Nanobody designs against a bacterial DUF433 domain-containing protein

Target, a DUF433 domain-containing protein from bacteria: MTPIPVIHKQYVEWRKNGYWIKESRVSLDSVVYAFLNGTSPEAIVQSFPVLTLEQVYGAIAFYLANREAIDAYLREGEAEFEKLRQAARDRKN

Starting nanobody (VHH), numbered sequentially along the chain: QVQLVESGGGLVQAGGSLRLSCAASGFGDGAVFAAWYRQAPGKEREWVAAINLFKGDTKYADSVKGRFTISRDNAKNTVYLQMNSLKPEDTAVYYCYVGSRISYWGQGTQVTVSA

Modelled complex:
């Protein structure tokens, strides 16, 4: 039995030094953090109305398939934010 | 393009309160962290408070801990700074920051605390 042709989509792309939801200005970071904090995909769509539910589930699936790499990537972003915070304090000296 | 608009600044007597707001045109555009910074005349800009917009973790500078509260209203894409028990040394221009991979800064709002 030959499989019926179906659509295969990629939902996440690398650009501008980060992962983003394709065809949008929404970062993977935003969707993944919301998901990890217990927000349902349906509620995430309400927070990011430019996204479809399909795009949200696609981003979550991408995260779950690449968990270790994306967790490290998210920690890197947190570390960069802390550097900006620390630099402001150091300039006070 | 994300635009940040601060509001809520003004003149207040010592011991008073103000609530600063930072409205964003699109927090979803890569913003994970938000912060408030302030700059008094002749001084360098200093960090005041920060929040992870999704985890909810907050951090505060020692000089404002217990008096200031940073928060977010997800429905309005707005970050707040509730400032209580204000002191003359809190006088500054307050700047909103949001970002993670791309950083955005507001134009600033003046807070003046009179003795």
């Amino acid at each position: 039995m030959t499989p019926i042709p179906v659509i295969h989509k990629q939902y996440v792309e690398w650009r501008k030094n980060g992962y983003w939801i394709k065809e949008s200005r929404v970062s993977l970071d935003s969707v993944v953090y919301a998901f990890l904090n217990g927000t349902s995909p349906e509620a995430i769509v309400q927070s990011f109305p430019v996204l479809t539910l399909e795009q949200v589930y696609g981003a979550i699936a991408f995260y779950l398939a690449n968990r270790e790499a994306i967790d490290a990537y998210l920690r890197e972003g947190e570390a960069e934010f802390e550097k900006l915070r620390q630099a402001a304090r150091d300039r006070k000296n | 393009q994300v635009q940040l608009v601060e509001s809520g600044g003004g003149l207040v007597q010592a011991g008073g309160s103000l609530r600063l707001s930072c409205a964003a045109s699109g927090f979803g555009d890569g913003a994970v962290f938000a912060a408030w910074y302030r700059q008094a005349p002749g001084k360098e800009r200093e960090w005041v408070a920060a929040i992870n917009l999704f985890k909810g973790d907050t951090k505060y500078a020692d000089s404002v801990k217990g008096r200031f509260t940073i928060s977010r209203d997800n429905a309005k894409n707005t970050v707040y700074l509730q400032m209580n028990s204000l002191k003359p040394e809190d006088t500054a221009v307050y700047y909103c920051y949001v970002g993670s991979r791309i950083s955005y800064w507001g134009q600033g709002t003046q807070v003046t605390v009179s003795a």

All structures and binding effects described here are predicted by computation, and none has been measured.

Design 1. With Asn52 to Ser in CDR2, the nanobody is predicted to bind far better than its parent, the starting sequence. Asn52 only grazes target Tyr33 and Glu78, whereas serine rests against target Phe81, and the pose shifts. Binder Phe33 gains target Glu80, Trp47 gains Leu84, and Val32 moves from target Asp29 to Glu78. Binder Lys55 loses its salt bridge to Glu78, while Lys59 escapes the like charge of target Arg85. The smaller side chain may let the whole face seat better. This design becomes the parent.

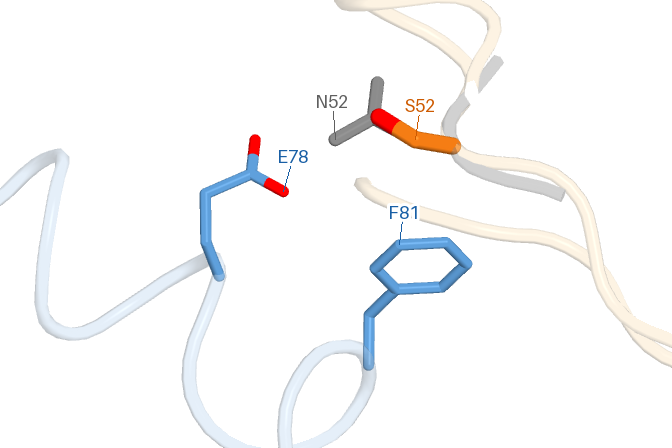
Asn52 to Ser near target Glu78 and Phe81, with the old binder laid onto the new pose, the old side chain gray, the new one orange and target residues blue. The close-ups each come from a single predicted structure, whose polar contacts are dashed; only those that persist from model to model count as bonds in the text.

Design 2. Asp29 to Ser in CDR1 is predicted to be about neutral for affinity. The binder's aspartate lies against target Arg25 and forms a salt bridge with it, while serine touches target Trp20 instead. Either the salt bridge is worth little or the new contact makes up for it. The parent is unchanged.

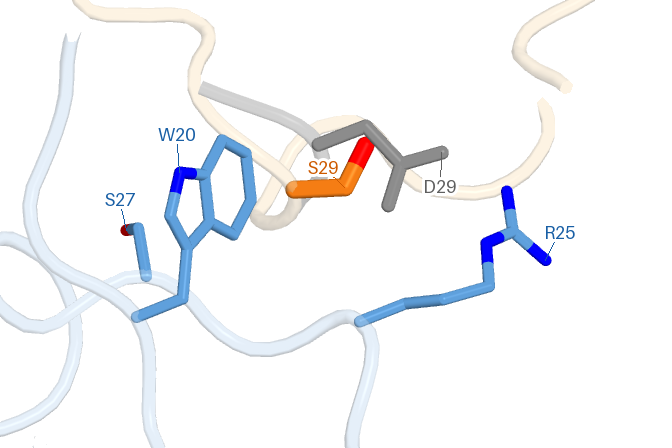
Binder Asp29 to Ser, with target Trp20, Arg25 and Ser27.

Design 3. Phe54 to Leu in CDR2 is computed to be strongly negative for binding. The phenyl ring covers target Asp29, Ser30 and Tyr33, and leucine misses Ser30. Binder Lys55 regains its salt bridge to target Glu78 and Asp57 moves clear of target Glu82, but these electrostatic improvements do not rescue the design. The site seems to need a broad, flat ring, which a branched aliphatic group cannot imitate. Phe54 stays.

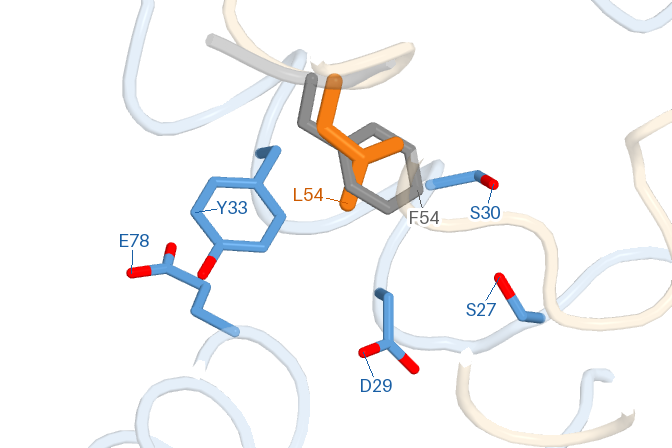
Phe54 to Leu, with target Asp29, Ser30, Tyr33 and Glu78.

Design 4. The predicted effect of Gly99 to Tyr in CDR3 is stronger binding. Glycine has no lasting contact with the target, while tyrosine lies against target Glu80, which gives up its hydrogen bond to binder Tyr97. CDR1 contacts change too. Binder Asp29 trades its salt bridge with target Arg25 for a backbone-to-backbone hydrogen bond and touches target Val26, and the binder Gly26 backbone also bonds to Arg25. Binder Val32 leaves target Glu78. The gain may come from both the newly covered surface and this backbone pairing. This design, carrying Ser52 and Tyr99, becomes the parent.

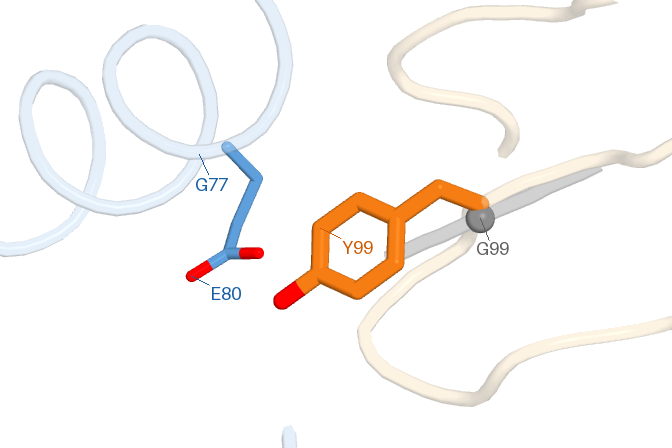
Gly99 to Tyr, with target Gly77 and Glu80.

Design 5. Against the target, the Asp57 to Val form is predicted to perform on a par with the parent. Both side chains at this CDR2 position touch target Phe81, so a hydrophobic group brings no evident advantage. The hydrogen bond from binder Gly26 to target Arg25 and the contact of Lys55 with Glu78 disappear, which suggests that neither is essential. Asp57 is retained.

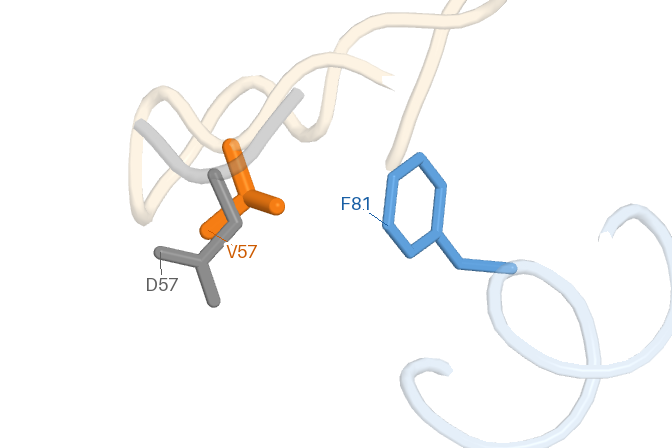
Asp57 to Val, beside target Phe81.

Design 6. Gly30 to Met in CDR1 is predicted to be sharply affinity-reducing. Glycine just brushes target Trp20, Ser27 and Ser30, and methionine presses against Gly18, Trp20 and Ser27. Despite the added contact, the backbone hydrogen bonds of binder Gly26 with target Arg25 and of Arg101 with Asn17 are lost. The long side chain may wedge the loops away, or CDR1 may need glycine's flexibility here. The replacement is dropped.

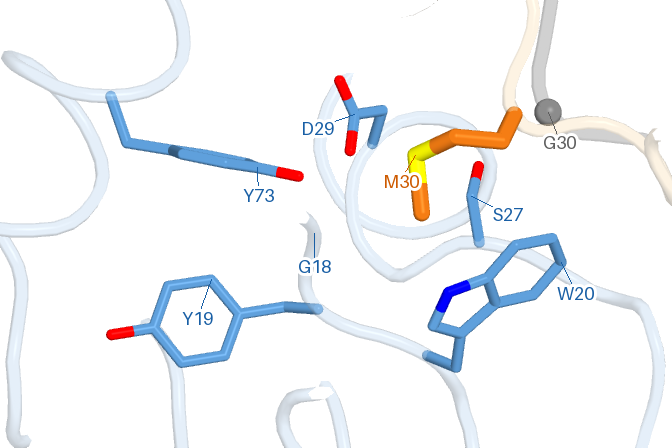
Binder Gly30 to Met, with target Gly18, Trp20 and Ser27.

Design 7. The computed outcome of Tyr99 to Arg is strongly negative for binding. Tyrosine rests on target Glu80, and arginine could in principle pair with that acid, but the complex no longer has a reliable predicted structure. There are therefore no new contacts to explain the loss. A nearby opposite charge is not enough to recommend a replacement, and Tyr99 remains.

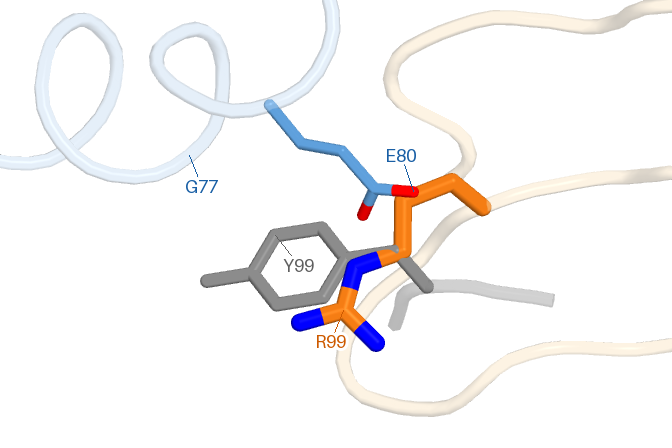
Tyr99 to Arg, with target Gly77 and Glu80.

Design 8. Gly28 to Ile in CDR1 is expected to weaken binding. Glycine only skims target Arg25, and isoleucine finds no stable partner. Binder Phe27 now leans on Arg25, but the backbone hydrogen bonds from binder Gly26 and Asp29 to that residue vanish, as does the contact with target Val26. A stiff, beta-branched residue probably disfavors the loop shape that glycine allows. The parent keeps Gly28.

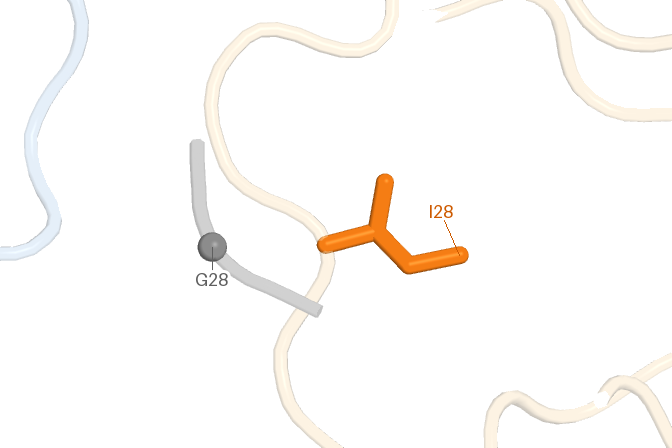
Gly28 to Ile, with the old binder laid onto the new pose and no target residue close enough to be drawn.

Design 9. The Phe54 to His form is predicted to perform worse than the parent. Histidine touches the same target residues, Asp29, Ser30 and Tyr33, so the contacts alone do not explain the drop. Its flat ring may be why it costs less than leucine does on the earlier parent, while its smaller size and greater polarity may leave it short of phenylalanine. It is not carried forward.

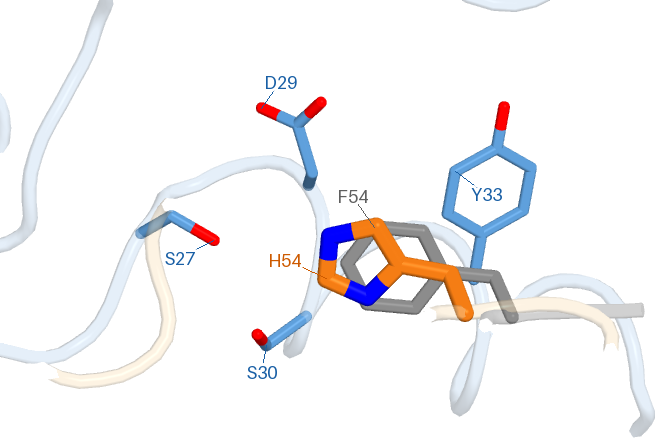
Phe54 to His, with target Asp29, Ser30 and Tyr33.

Design 10. Ala50 to Ile in CDR2 is predicted to reduce affinity severely. The alanine methyl group sits against target Phe81, and with isoleucine no dependable binding arrangement emerges. A plausible reading is that the space beside the ring is already full, so extra hydrophobic bulk obstructs it. Ala50 stays.

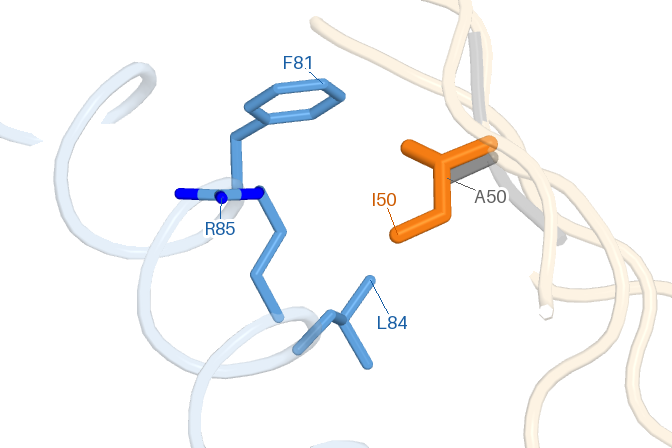
Ala50 to Ile, with target Phe81, Leu84 and Arg85.

Design 11. Gly26 to Arg in CDR1 is computed to be negative for binding. The binder's glycine makes a backbone hydrogen bond to target Arg25. Arginine loses this bond and lies alongside Arg25, bringing positive charges together. Repulsion is a likely contributor, since design 5 loses the same bond at no clear cost. The parent is unchanged.

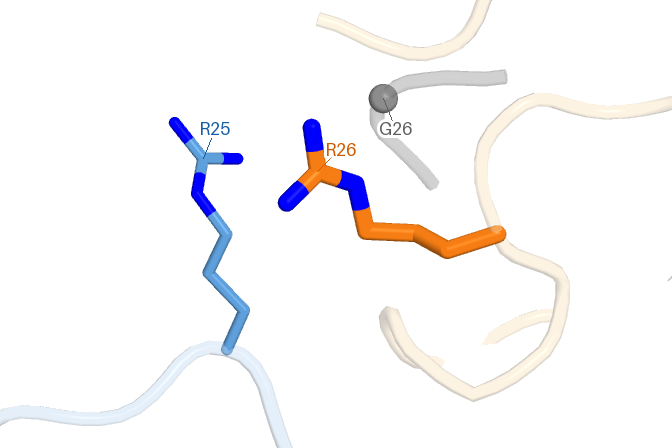
Binder Gly26 to Arg beside target Arg25, with the old binder laid onto the new pose.

Design 12. The predicted effect of binder Asp29 to Met is much weaker binding. In this parent, the aspartate makes backbone hydrogen bonds with target Arg25, Ser27 and Ser30 and touches Val26 and Phe48. Methionine keeps only Ser30 and Phe48. Farther away, binder Asp62 gains a salt bridge to target Lys92, but Lys59 approaches the like-charged Arg85 and Trp47 leaves it. Since serine is tolerated on an earlier parent, the trouble may be methionine's length and nonpolar character more than the missing charge. Asp29 is kept.

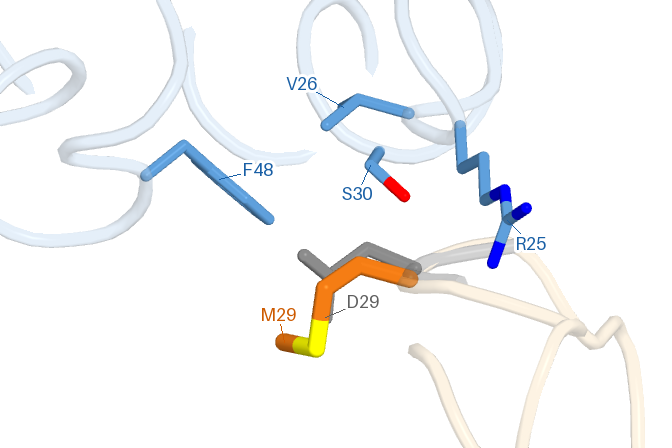
Binder Asp29 to Met, with target Arg25, Val26, Ser30 and Phe48.

Design 13. With Phe33 to Asn in CDR1, the nanobody is predicted to perform about as well as the parent. The ring lies against target Glu80, Phe81 and Leu84. Asparagine keeps Phe81 and hydrogen-bonds to Glu80 and the Gly77 backbone. Binder Tyr97 also bonds to Glu80 and Lys55 touches target Tyr33, while Arg101 loses its bond to target Asn17. Polar contacts appear to offset the lost hydrophobic surface. With no clear gain, Phe33 remains.

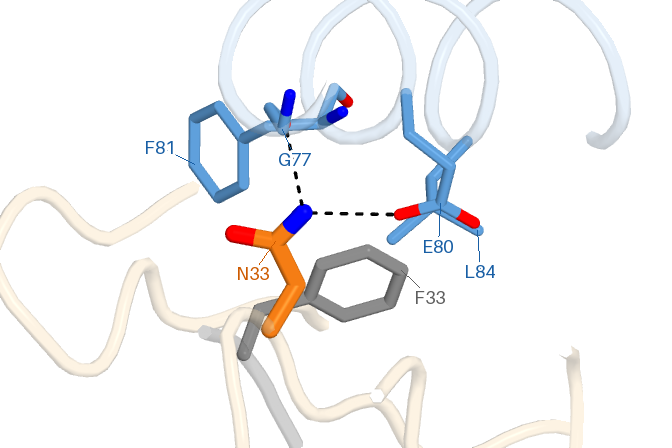
Binder Phe33 to Asn, with target Gly77, Glu80, Phe81 and Leu84.

Design 14. Phe33 to Lys is predicted to be strongly affinity-reducing. Lysine keeps target Phe81 but leaves Glu80 and Leu84, forming a salt bridge with Glu78 as the pose shifts. Binder Tyr97 and Tyr99 reach Phe81, while Trp47 loses target Leu84, Val32 loses Gly77, and binder Asp29 loses its bond to Ser27. Given that asparagine is tolerated, the long, charged side chain probably does harm by drawing the binder out of position. The replacement is dropped.

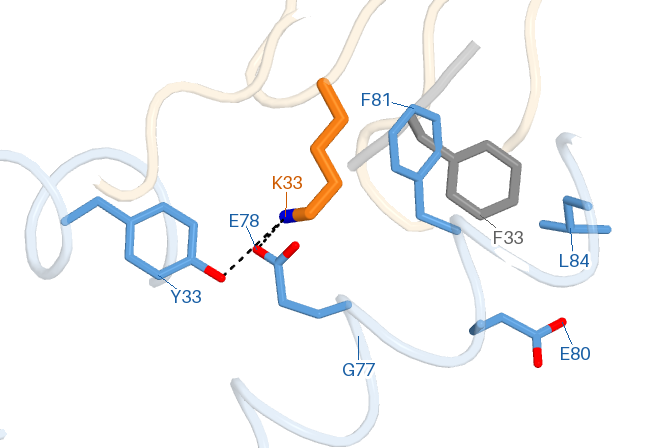
Binder Phe33 to Lys, with target Glu78, Glu80, Phe81 and Leu84.

Design 15. Val32 to Pro in CDR1 is computed to be very unfavorable for binding. Valine touches target Gly77, and proline adds target Tyr33, but the pose moves. Binder Gly26 and Asp29 lose their backbone hydrogen bonds to target Arg25, and the contact with target Val26 goes too. Proline's constrained backbone may distort the preceding stretch of the loop. Val32 stays.

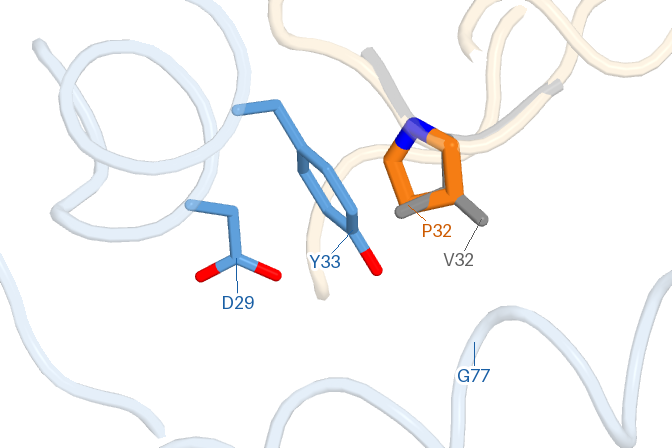
Val32 to Pro, with target Asp29, Tyr33 and Gly77.

Design 16. Phe54 to Pro is expected to make binding much weaker. Like leucine, proline keeps target Asp29 and Tyr33 but misses Ser30. Binder Lys55 picks up Tyr33, while CDR1 loses Gly26's bond to target Arg25 and Asp29's hold on Val26 and Ser27. This again points to a need for an aromatic ring, with backbone strain a possible added cost. The parent keeps Phe54.

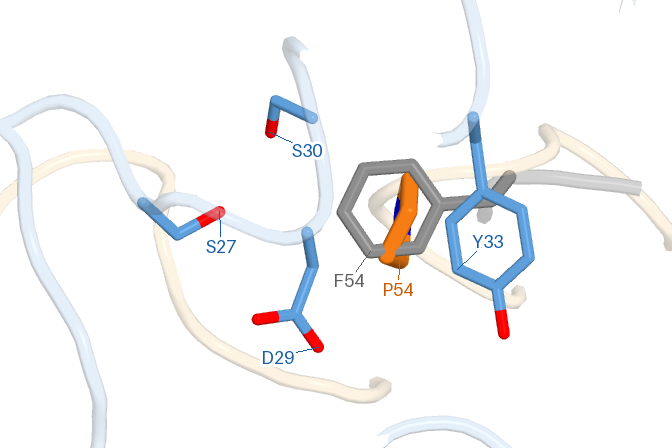
Phe54 to Pro, with target Ser27, Asp29, Ser30 and Tyr33.

Design 17. Against the target, the Arg101 to Asn form is predicted to perform far worse than the parent. This CDR3 arginine forms a salt bridge with target Asp29, lies against Tyr73 while hydrogen-bonding to its side chain and backbone, and makes a backbone hydrogen bond with Asn17. Asparagine merely touches Asn17, and binder Asp29 also loses target Val26 and Ser27. The short, neutral amide apparently lacks both the reach and the charge for this site. Arg101 is retained.

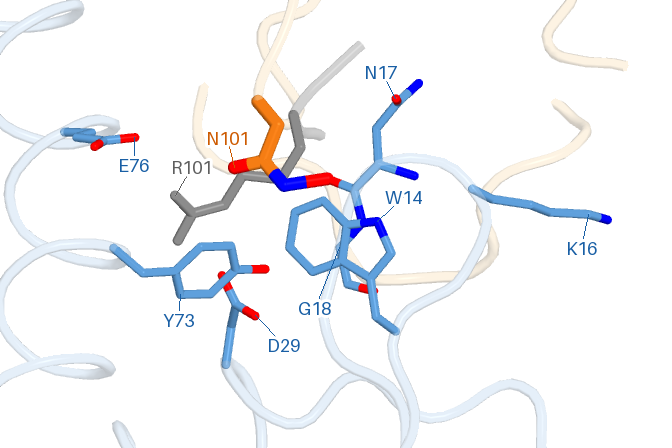
Arg101 to Asn, with target Asn17, Asp29 and Tyr73.

The best design overall is design 4, which carries Asn52 to Ser and Gly99 to Tyr. It has a confidently modelled interface and is predicted to bind far better than the starting nanobody.

Final sequence: QVQLVESGGGLVQAGGSLRLSCAASGFGDGAVFAAWYRQAPGKEREWVAAISLFKGDTKYADSVKGRFTISRDNAKNTVYLQMNSLKPEDTAVYYCYVYSRISYWGQGTQVTVSA

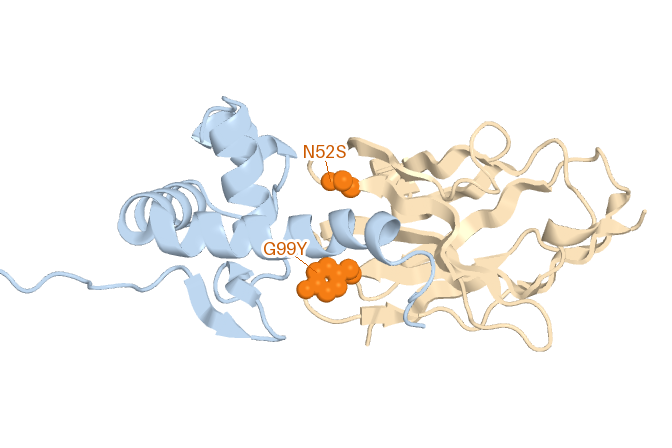
The final complex, with the target pale blue, the binder pale orange, and the side chains that differ from the start, Ser52 and Tyr99, as orange spheres.

The predictions favor a binder that anchors on both sides of target Asp29: Arg101 supplies a long, positive side chain that reaches Asp29 and Tyr73, and Phe54 supplies a nonpolar aromatic ring over Asp29, Ser30 and Tyr33. Around target Phe81, they favor small residues, Ala50 and Ser52, with Tyr99 covering the neighboring Glu80. Binder position 33 accepts phenylalanine or asparagine, and position 57 accepts aspartate or valine. In the model, binder Trp47, Lys59 and Asp62 extend the interface over target Glu82, Leu84 and Arg85, though none is tested by replacement.

Along the target loop from Arg25 to Ser27, the predictions favor backbone contact from a compact, flexible CDR1, with glycines at binder positions 26, 28 and 30 and a short polar residue at 29. They disfavor added bulk in that stretch or at position 50, proline at 32 or 54, and positive charge at 26, 33 or 99, even where an acidic target residue lies close by.